The surface this nanobody covers is a largely helical patch on a Sphingomonadaceae toxin, with hydrophobic side chains running through it and charged ones along its edges.

Target sequence: MTSIAFAPGARNDLIDIWSYTFDHWGVEQADAYTADIHAALHAAADQSPKAQSINMVRAGYWRIRTGSHICYFTRADKDIIVMRILHERMDAASIL

Starting nanobody: QVQLVESGGGLVQPGGSLRLSCAASGSKSSFFVMGWYRQAPGEQRESVASMIVEIIIEYADSVKGRFTISRDNAKNTVALQMNSLKPEDTAVYYCHAESVRRGKREDYWGQGTQVTVSS

The predicted pose of the binder on its target:
């Protein structure tokens, strides 16, 4: 069974994304948006070609886009560890 | 305004099962974290299980494989299925929730429900 783990930064990123979406568009949109993030992470764990290695930027890191956010993660066998979930306009190199 | 009401506690023999339920009442809050804590006499309150945005589920090591947290689709109710209960699980169990209002995170706690595991 594939596992998706969340580092503390990603855990807080997810909470912040849900909360922002809830404040602006309500609970149904917040749940739907974060469910899309979760589905993208499952796809990444299943070796989706949409997941891109960014080894040149940070060794061992991968990314996958969902909506206006990009999930940054590392791999351990079949599992992934989500490190951050950042808005697409953020400078990932300075944050990671 | 927001009230958390636990139910399902009681007395059970070792190896038995109980299902705790927590209903959130009050108006407009929606909770991005719901979960359970417990406190035995003379001990500190400890996290038992939590669910974060219905995606991240965390359990205390002592209950992994025996307890299961779940949340109903309306997102105002969280449950804790407790199987293979041990005397060490005897405690008052508290429902916990977190919401965001105007950019600030707020914690809510229930009054607790007693779980006693004894022969």
């Amino acid at each position: 069974m594939t596992s998706i783990a969340f580092a503390p930064g990603a855990r807080n990123d997810l909470i912040d994304i849900w909360s922002y979406t809830f404040d602006h568009w309500g609970v149904e949109q917040a749940d739907a948006y974060t469910a899309d993030i979760h589905a993208a992470l499952h796809a990444a764990a299943d070796q989706s070609p949409k997941a891109q290695s960014i080894n040149m930027v940070r060794a061992g890191y991968w990314r996958i886009r969902t909506g206006s956010h990009i999930c940054y993660f590392t791999r351990a066998d079949k599992d992934i560890i989500v490190m951050r979930i950042l808005h697409e306009r953020m400078d990932a190199a300075s944050i990671l | 305004q927001v009230q958390l009401v636990e139910s399902g506690g009681g007395l059970v023999q070792p190896g038995g099962s109980l299902r705790l339920s927590c209903a959130a009442s009050g108006s407009k809050s929606s909770f991005f974290v719901m979960g359970w804590y417990r406190q035995a006499p003379g001990e500190q309150r400890e996290s038992v299980a939590s669910m974060i945005v219905e995606i991240i589920i965390e359990y205390a090591d002592s209950v992994k494989g025996r307890f299961t947290i779940s949340r109903d689709n309306a997102k105002n109710t969280v449950a804790l299925q407790m199987n293979s209960l041990k005397p060490e699980d005897t405690a008052v169990y508290y429902c916990h929730a977190e919401s965001v209002r105007r950019g600030k995170r707020e914690d809510y706690w229930g009054q607790g429900t007693q779980v006693t595991v004894s022969s």

Numbering runs sequentially along each chain, without an antibody scheme. At the start, the binder's CDR2 lies over the target's F6, R11, L14, I15, W18, T34 and H38. CDR1 rests on the target's I15, W18, F22 and V27, CDR3 reaches D16 and S19, and the binder's framework K75 pairs with the target's D31. All structures and outcomes here are computed predictions, not measurements. Each mutant is built on and compared with the template, the best design so far.

Against the template, the E98K mutant wins on predicted affinity. Neither side chain at this CDR3 position steadily touches the target, so contacts do not explain the gain. E98K is carried forward into the template.

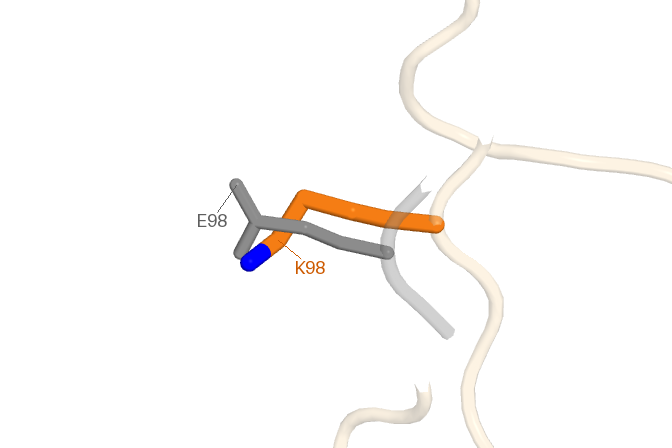
E98K, with no target residue near enough to draw; close-ups show the old side chain in gray, the new one in orange and target residues in blue. The close-ups each come from a single predicted structure, whose polar contacts are dashed; the discussion ignores those that don't recur across predictions.

I55S versus the template: much weaker in the prediction. The binder's I55 sits against the target's F6, L14, T34 and H38, whereas the serine mutant cannot be placed with confidence. A small polar side chain probably leaves this mostly nonpolar site unfilled.

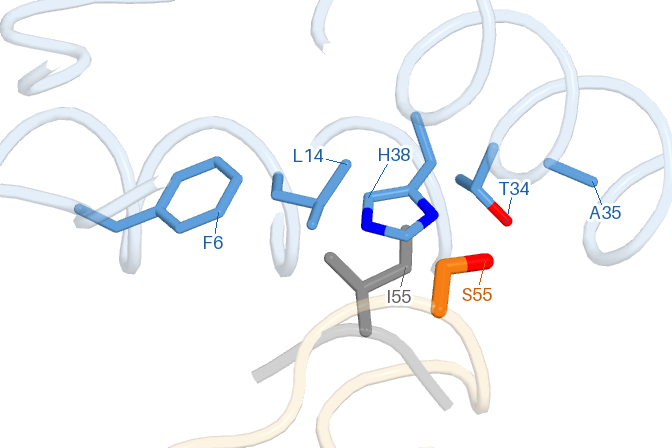
I55S beside the target's F6, L14, T34, A35 and H38.

Together, I52S and R105F likely make the nanobody a far looser binder. In the template, I52 leans on the target's I15 and R105 forms a salt bridge with the target's D16. The mutant has no reliable pose, and this pair alone cannot show which replacement matters more.

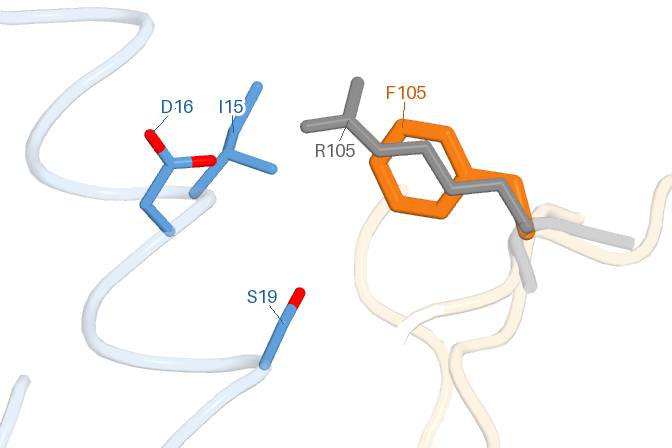
R105F laid onto the template's pose, with the target's I15, D16 and S19.

Where I52Y and R105E are made, predicted affinity slips. Tyrosine keeps the contact with the target's I15 and adds R11, while the binder's K75 regains its bridge to D31, absent in the template. Glutamate, however, finds no steady partner. Repulsion from the target's D16 is a plausible cause, though neither replacement is isolated.

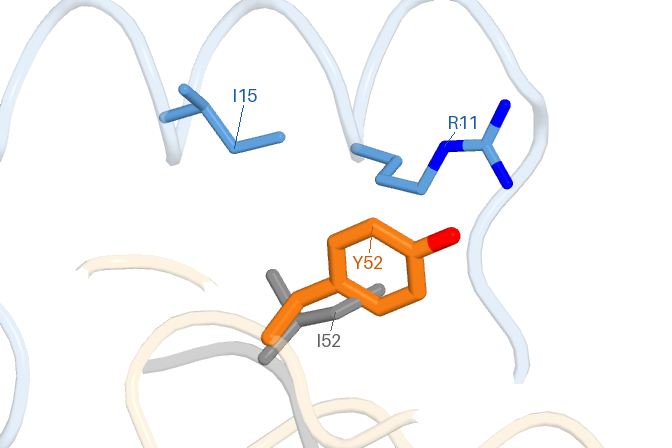
I52Y with the target's R11 and I15.

If R105F is introduced alone, the predicted verdict for binding is impairment. Phenylalanine settles against the target's I15, but that apparently does not repay the lost salt bridge to D16. The loss is milder than with I52S alongside, suggesting that serine added to the earlier damage.

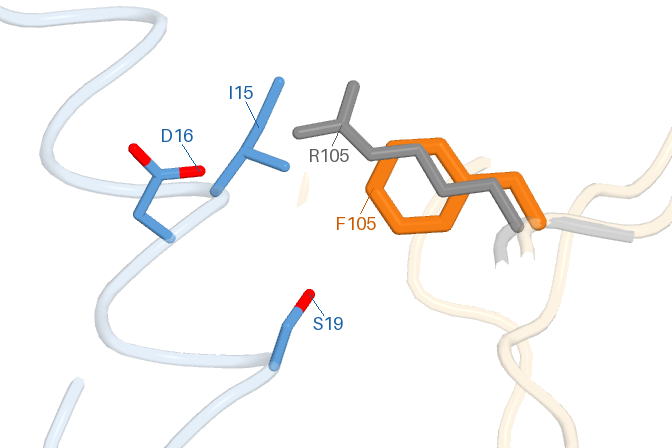
R105F near the target's I15, D16 and S19.

The pairing of I56H and V100K seems to hurt modelled binding badly. The template's I56 nestles among the target's F6, R11 and L14, and V100 touches the target's F22. Both replacements bring polarity to nonpolar contacts, and no dependable pose emerges to separate their effects.

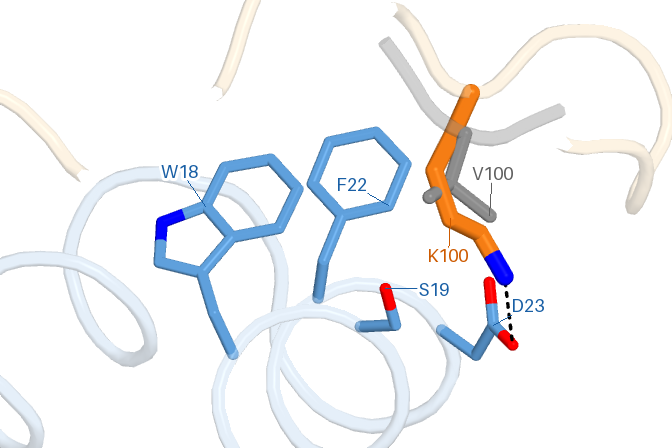
V100K with the target's W18, S19, F22 and D23.

Against the template, the mutant with K28I and I52P loses heavily on predicted affinity. The binder's K28 has no lasting contact, while I52 rests on the target's I15. Proline could distort CDR2, but the mutant's placement is uncertain and K28I cannot be cleared.

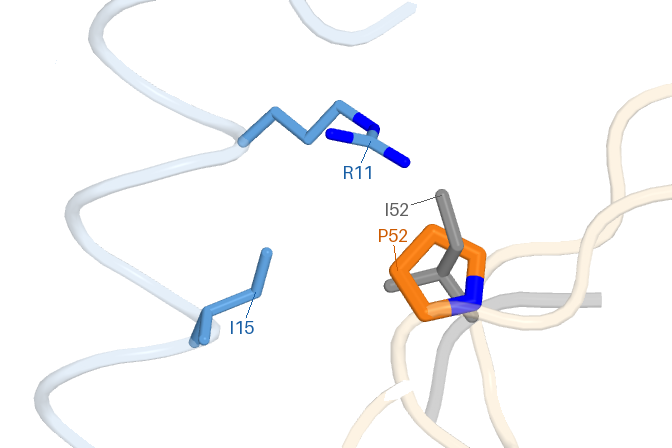
I52P beside the target's R11 and I15.

I55F versus the template: predicted to be weaker. The ring reaches the same target residues as isoleucine, F6, L14, T34 and H38. However, the binder's I56 loses touch with the target's R11, and the binder's E54 comes close to the like-charged D31 of the target. The extra bulk may nudge the loop out of place.

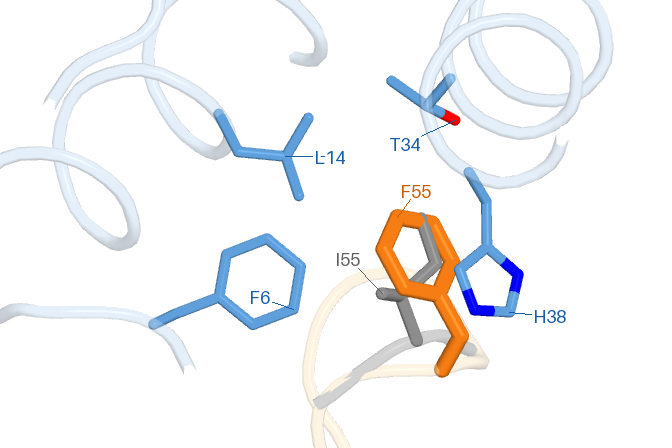
I55F among the target's F6, L14, T34 and H38.

E58I likely makes the nanobody a much looser binder. Isoleucine cannot reproduce glutamate's salt bridge with the target's R11, and the complex no longer models convincingly. As this is the only replacement, the charge pair looks like an important anchor.

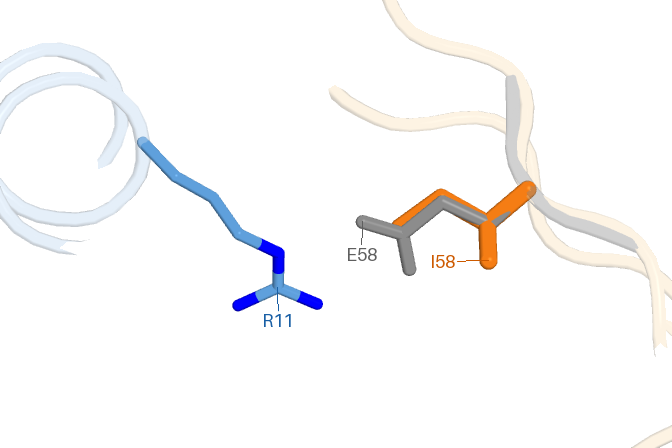
E58I laid onto the template's pose, facing the target's R11.

Where I55L and V100E are made, computed affinity drops steeply, with no trustworthy pose. Leucine changes the branching of the side chain that meets the target's F6, L14, T34 and H38, and glutamate puts a charge where valine touches the target's F22. Either could be responsible.

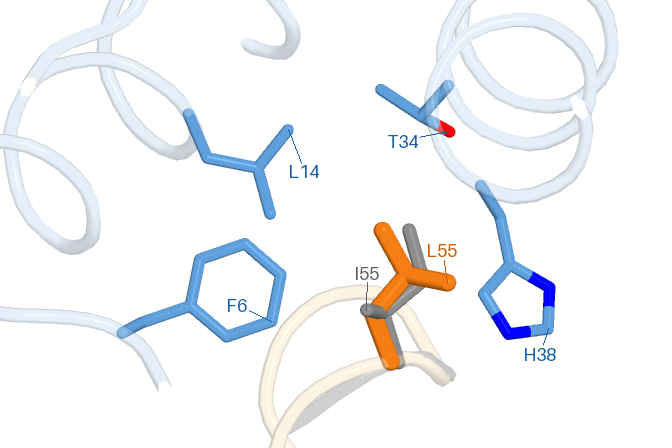
I55L with the target's F6, L14, T34 and H38.

If S30M and R105Y are introduced, the forecast is impaired binding. Methionine touches the target's F22 where serine touched V27. Tyrosine lies against the target's I15 and S19 and hydrogen-bonds to D16 and S19, but gives up the salt bridge. Neutral contacts may be a poor substitute for that charge pair, although S30M could also contribute.

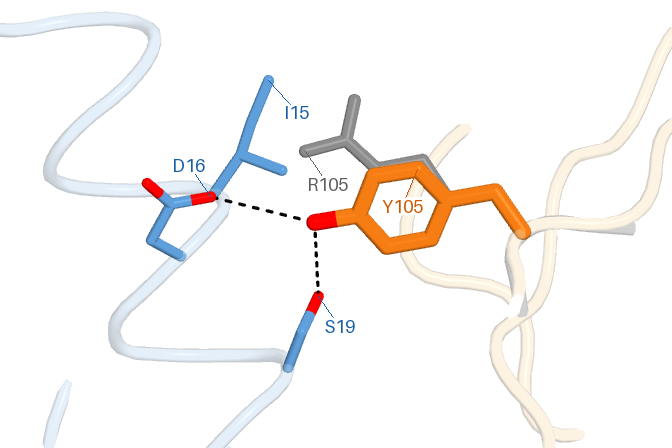
R105Y beside the target's I15, D16 and S19.

The combination of S30T and V100A seems to hurt binding in the model. Threonine keeps serine's contact with the target's V27, and alanine touches W18 as well as valine's partner, F22. Elsewhere, the binder's F32 loses the target's I15, and R105 switches its bridge from the target's D16 to D23. Conservative replacements can apparently shift a binder's seating.

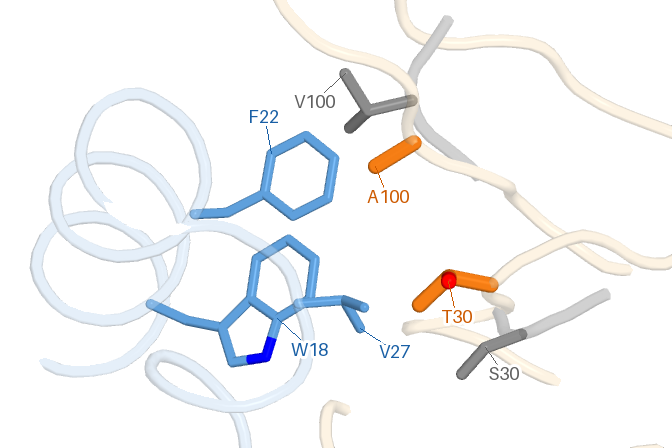
V100A and S30T with the target's W18, F22 and V27, the old binder laid onto the new pose.

Against the template, the mutant with I56R and E58A loses by a wide margin on predicted affinity. No credible pose is found. Arginine brings a positive charge where isoleucine meets the target's F6, R11 and L14, while alanine removes the acid that pairs with R11. Both plausibly contribute.

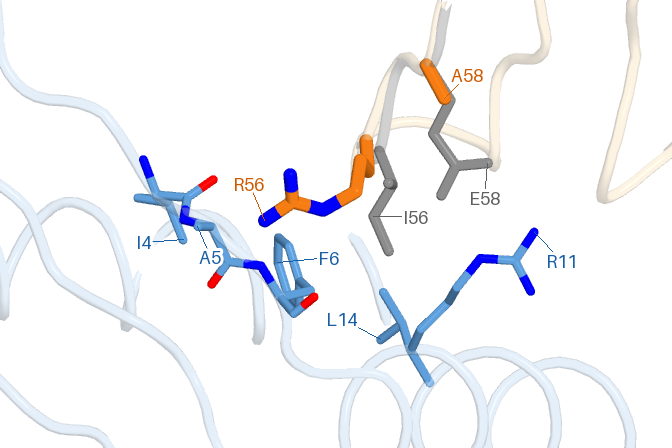
I56R and E58A laid onto the template's pose, with the target's I4, A5, F6, R11 and L14.

I56Q versus the template: far weaker, by prediction. Glutamine is roughly isoleucine's size, yet the mutant does not dock convincingly. The target's F6 and L14, and the hydrocarbon stem of its R11, seem to call for a nonpolar partner.

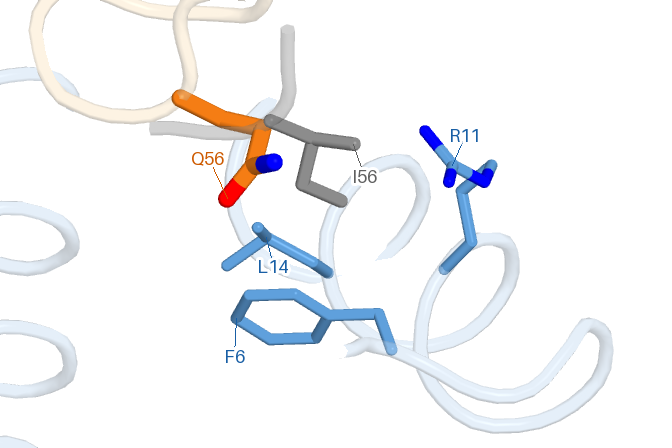
I56Q with the target's F6, R11 and L14.

I52T with I56G likely gives a far looser binder, and its pose is unresolved. Threonine offers less nonpolar surface to the target's I15, and glycine leaves no side chain for F6, R11 and L14. The loss cannot be divided between them.

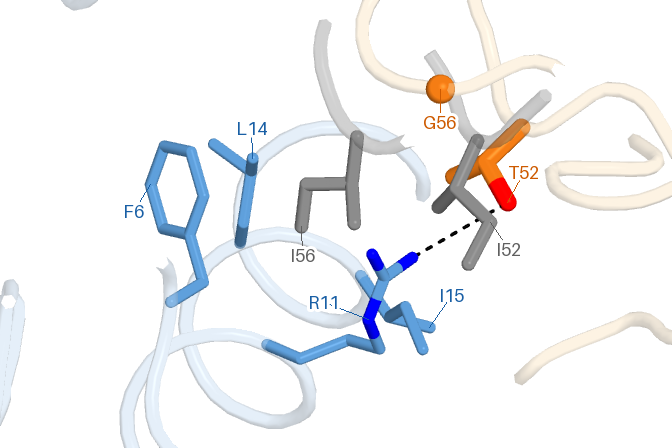
I56G and I52T near the target's F6, R11, L14 and I15.

Where I56N is made, expected affinity falls sharply. As with glutamine, no reliable placement remains. An amide probably pays to shed its water beside the target's F6 and L14 without restoring isoleucine's packing.

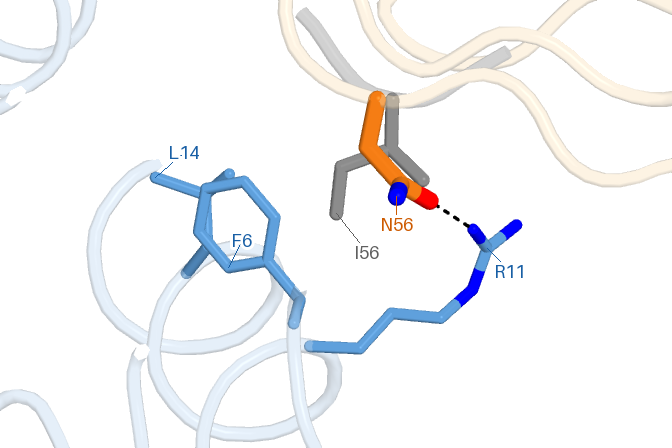
I56N beside the target's F6, R11 and L14.

If S30G and E58D are introduced, the predicted verdict is improvement. Serine rested on the target's V27, whereas glycine only grazes W18, F22 and V27. Aspartate keeps the salt bridge to the target's R11 on a shorter side chain. The smaller residues may let the loops sit more comfortably, but neither can be credited separately. Both join E98K in the template.

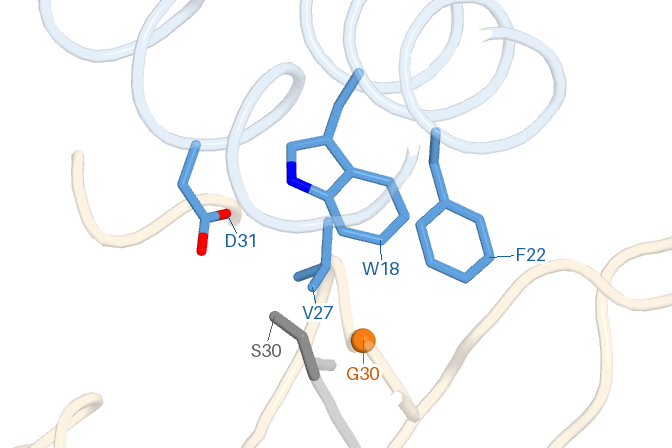
S30G with the target's W18, F22, V27 and D31.

V100K seems to hurt predicted binding. In this template valine touches the target's S19, and lysine does the same, gaining no salt bridge with the nearby D23. The contacts do not explain the loss. It is milder than when I56H came with it, hinting that histidine did much of that damage, though the templates differ.

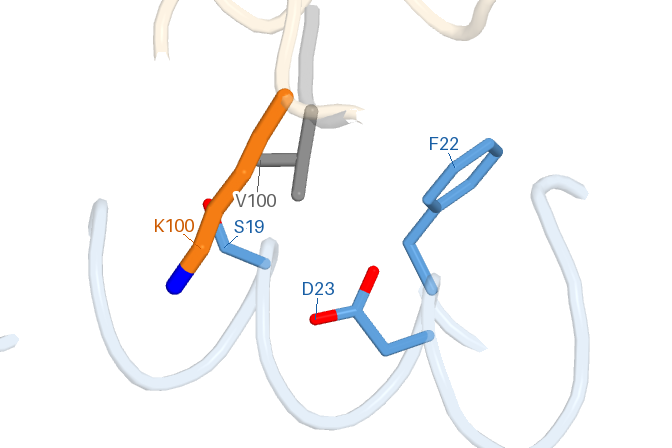
V100K near the target's S19, F22 and D23.

The best design overall carries S30G, E58D and E98K. It is predicted to bind far better than the starting nanobody, with moderate confidence in the modelled interface.

Final nanobody: QVQLVESGGGLVQPGGSLRLSCAASGSKSGFFVMGWYRQAPGEQRESVASMIVEIIIDYADSVKGRFTISRDNAKNTVALQMNSLKPEDTAVYYCHAKSVRRGKREDYWGQGTQVTVSS

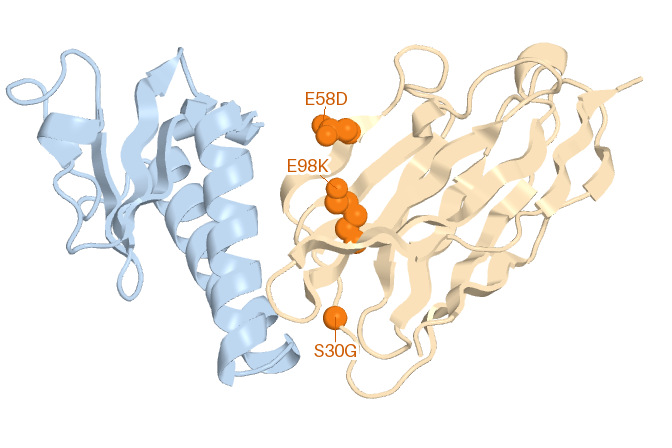
The final complex, with the target in pale blue, the binder in pale orange and the side chains that differ from the start as orange spheres.

For this target, the predictions favor a hydrophobic CDR2 flanked by salt bridges. The binder's I55 and I56 cover the target's F6 and L14, and I52 rests on I15. The binder's F32 and V53, never varied, complete the packing around the target's L14, I15 and W18. Binder position 58 needs an acid for the target's R11, and position 105 does best with arginine for D16. Valine remains the preferred residue at binder position 100, while glycine at 30, tested only with D58, and lysine at 98 are favored without any firm contact of their own.

The predictions argue against polar side chains at binder positions 55 and 56, aromatic bulk at 55, charge at 100, and trading either salt bridge for nonpolar contact. Every mutant altering I52 also fares worse, though always with another replacement present, so isoleucine is the cautious choice there.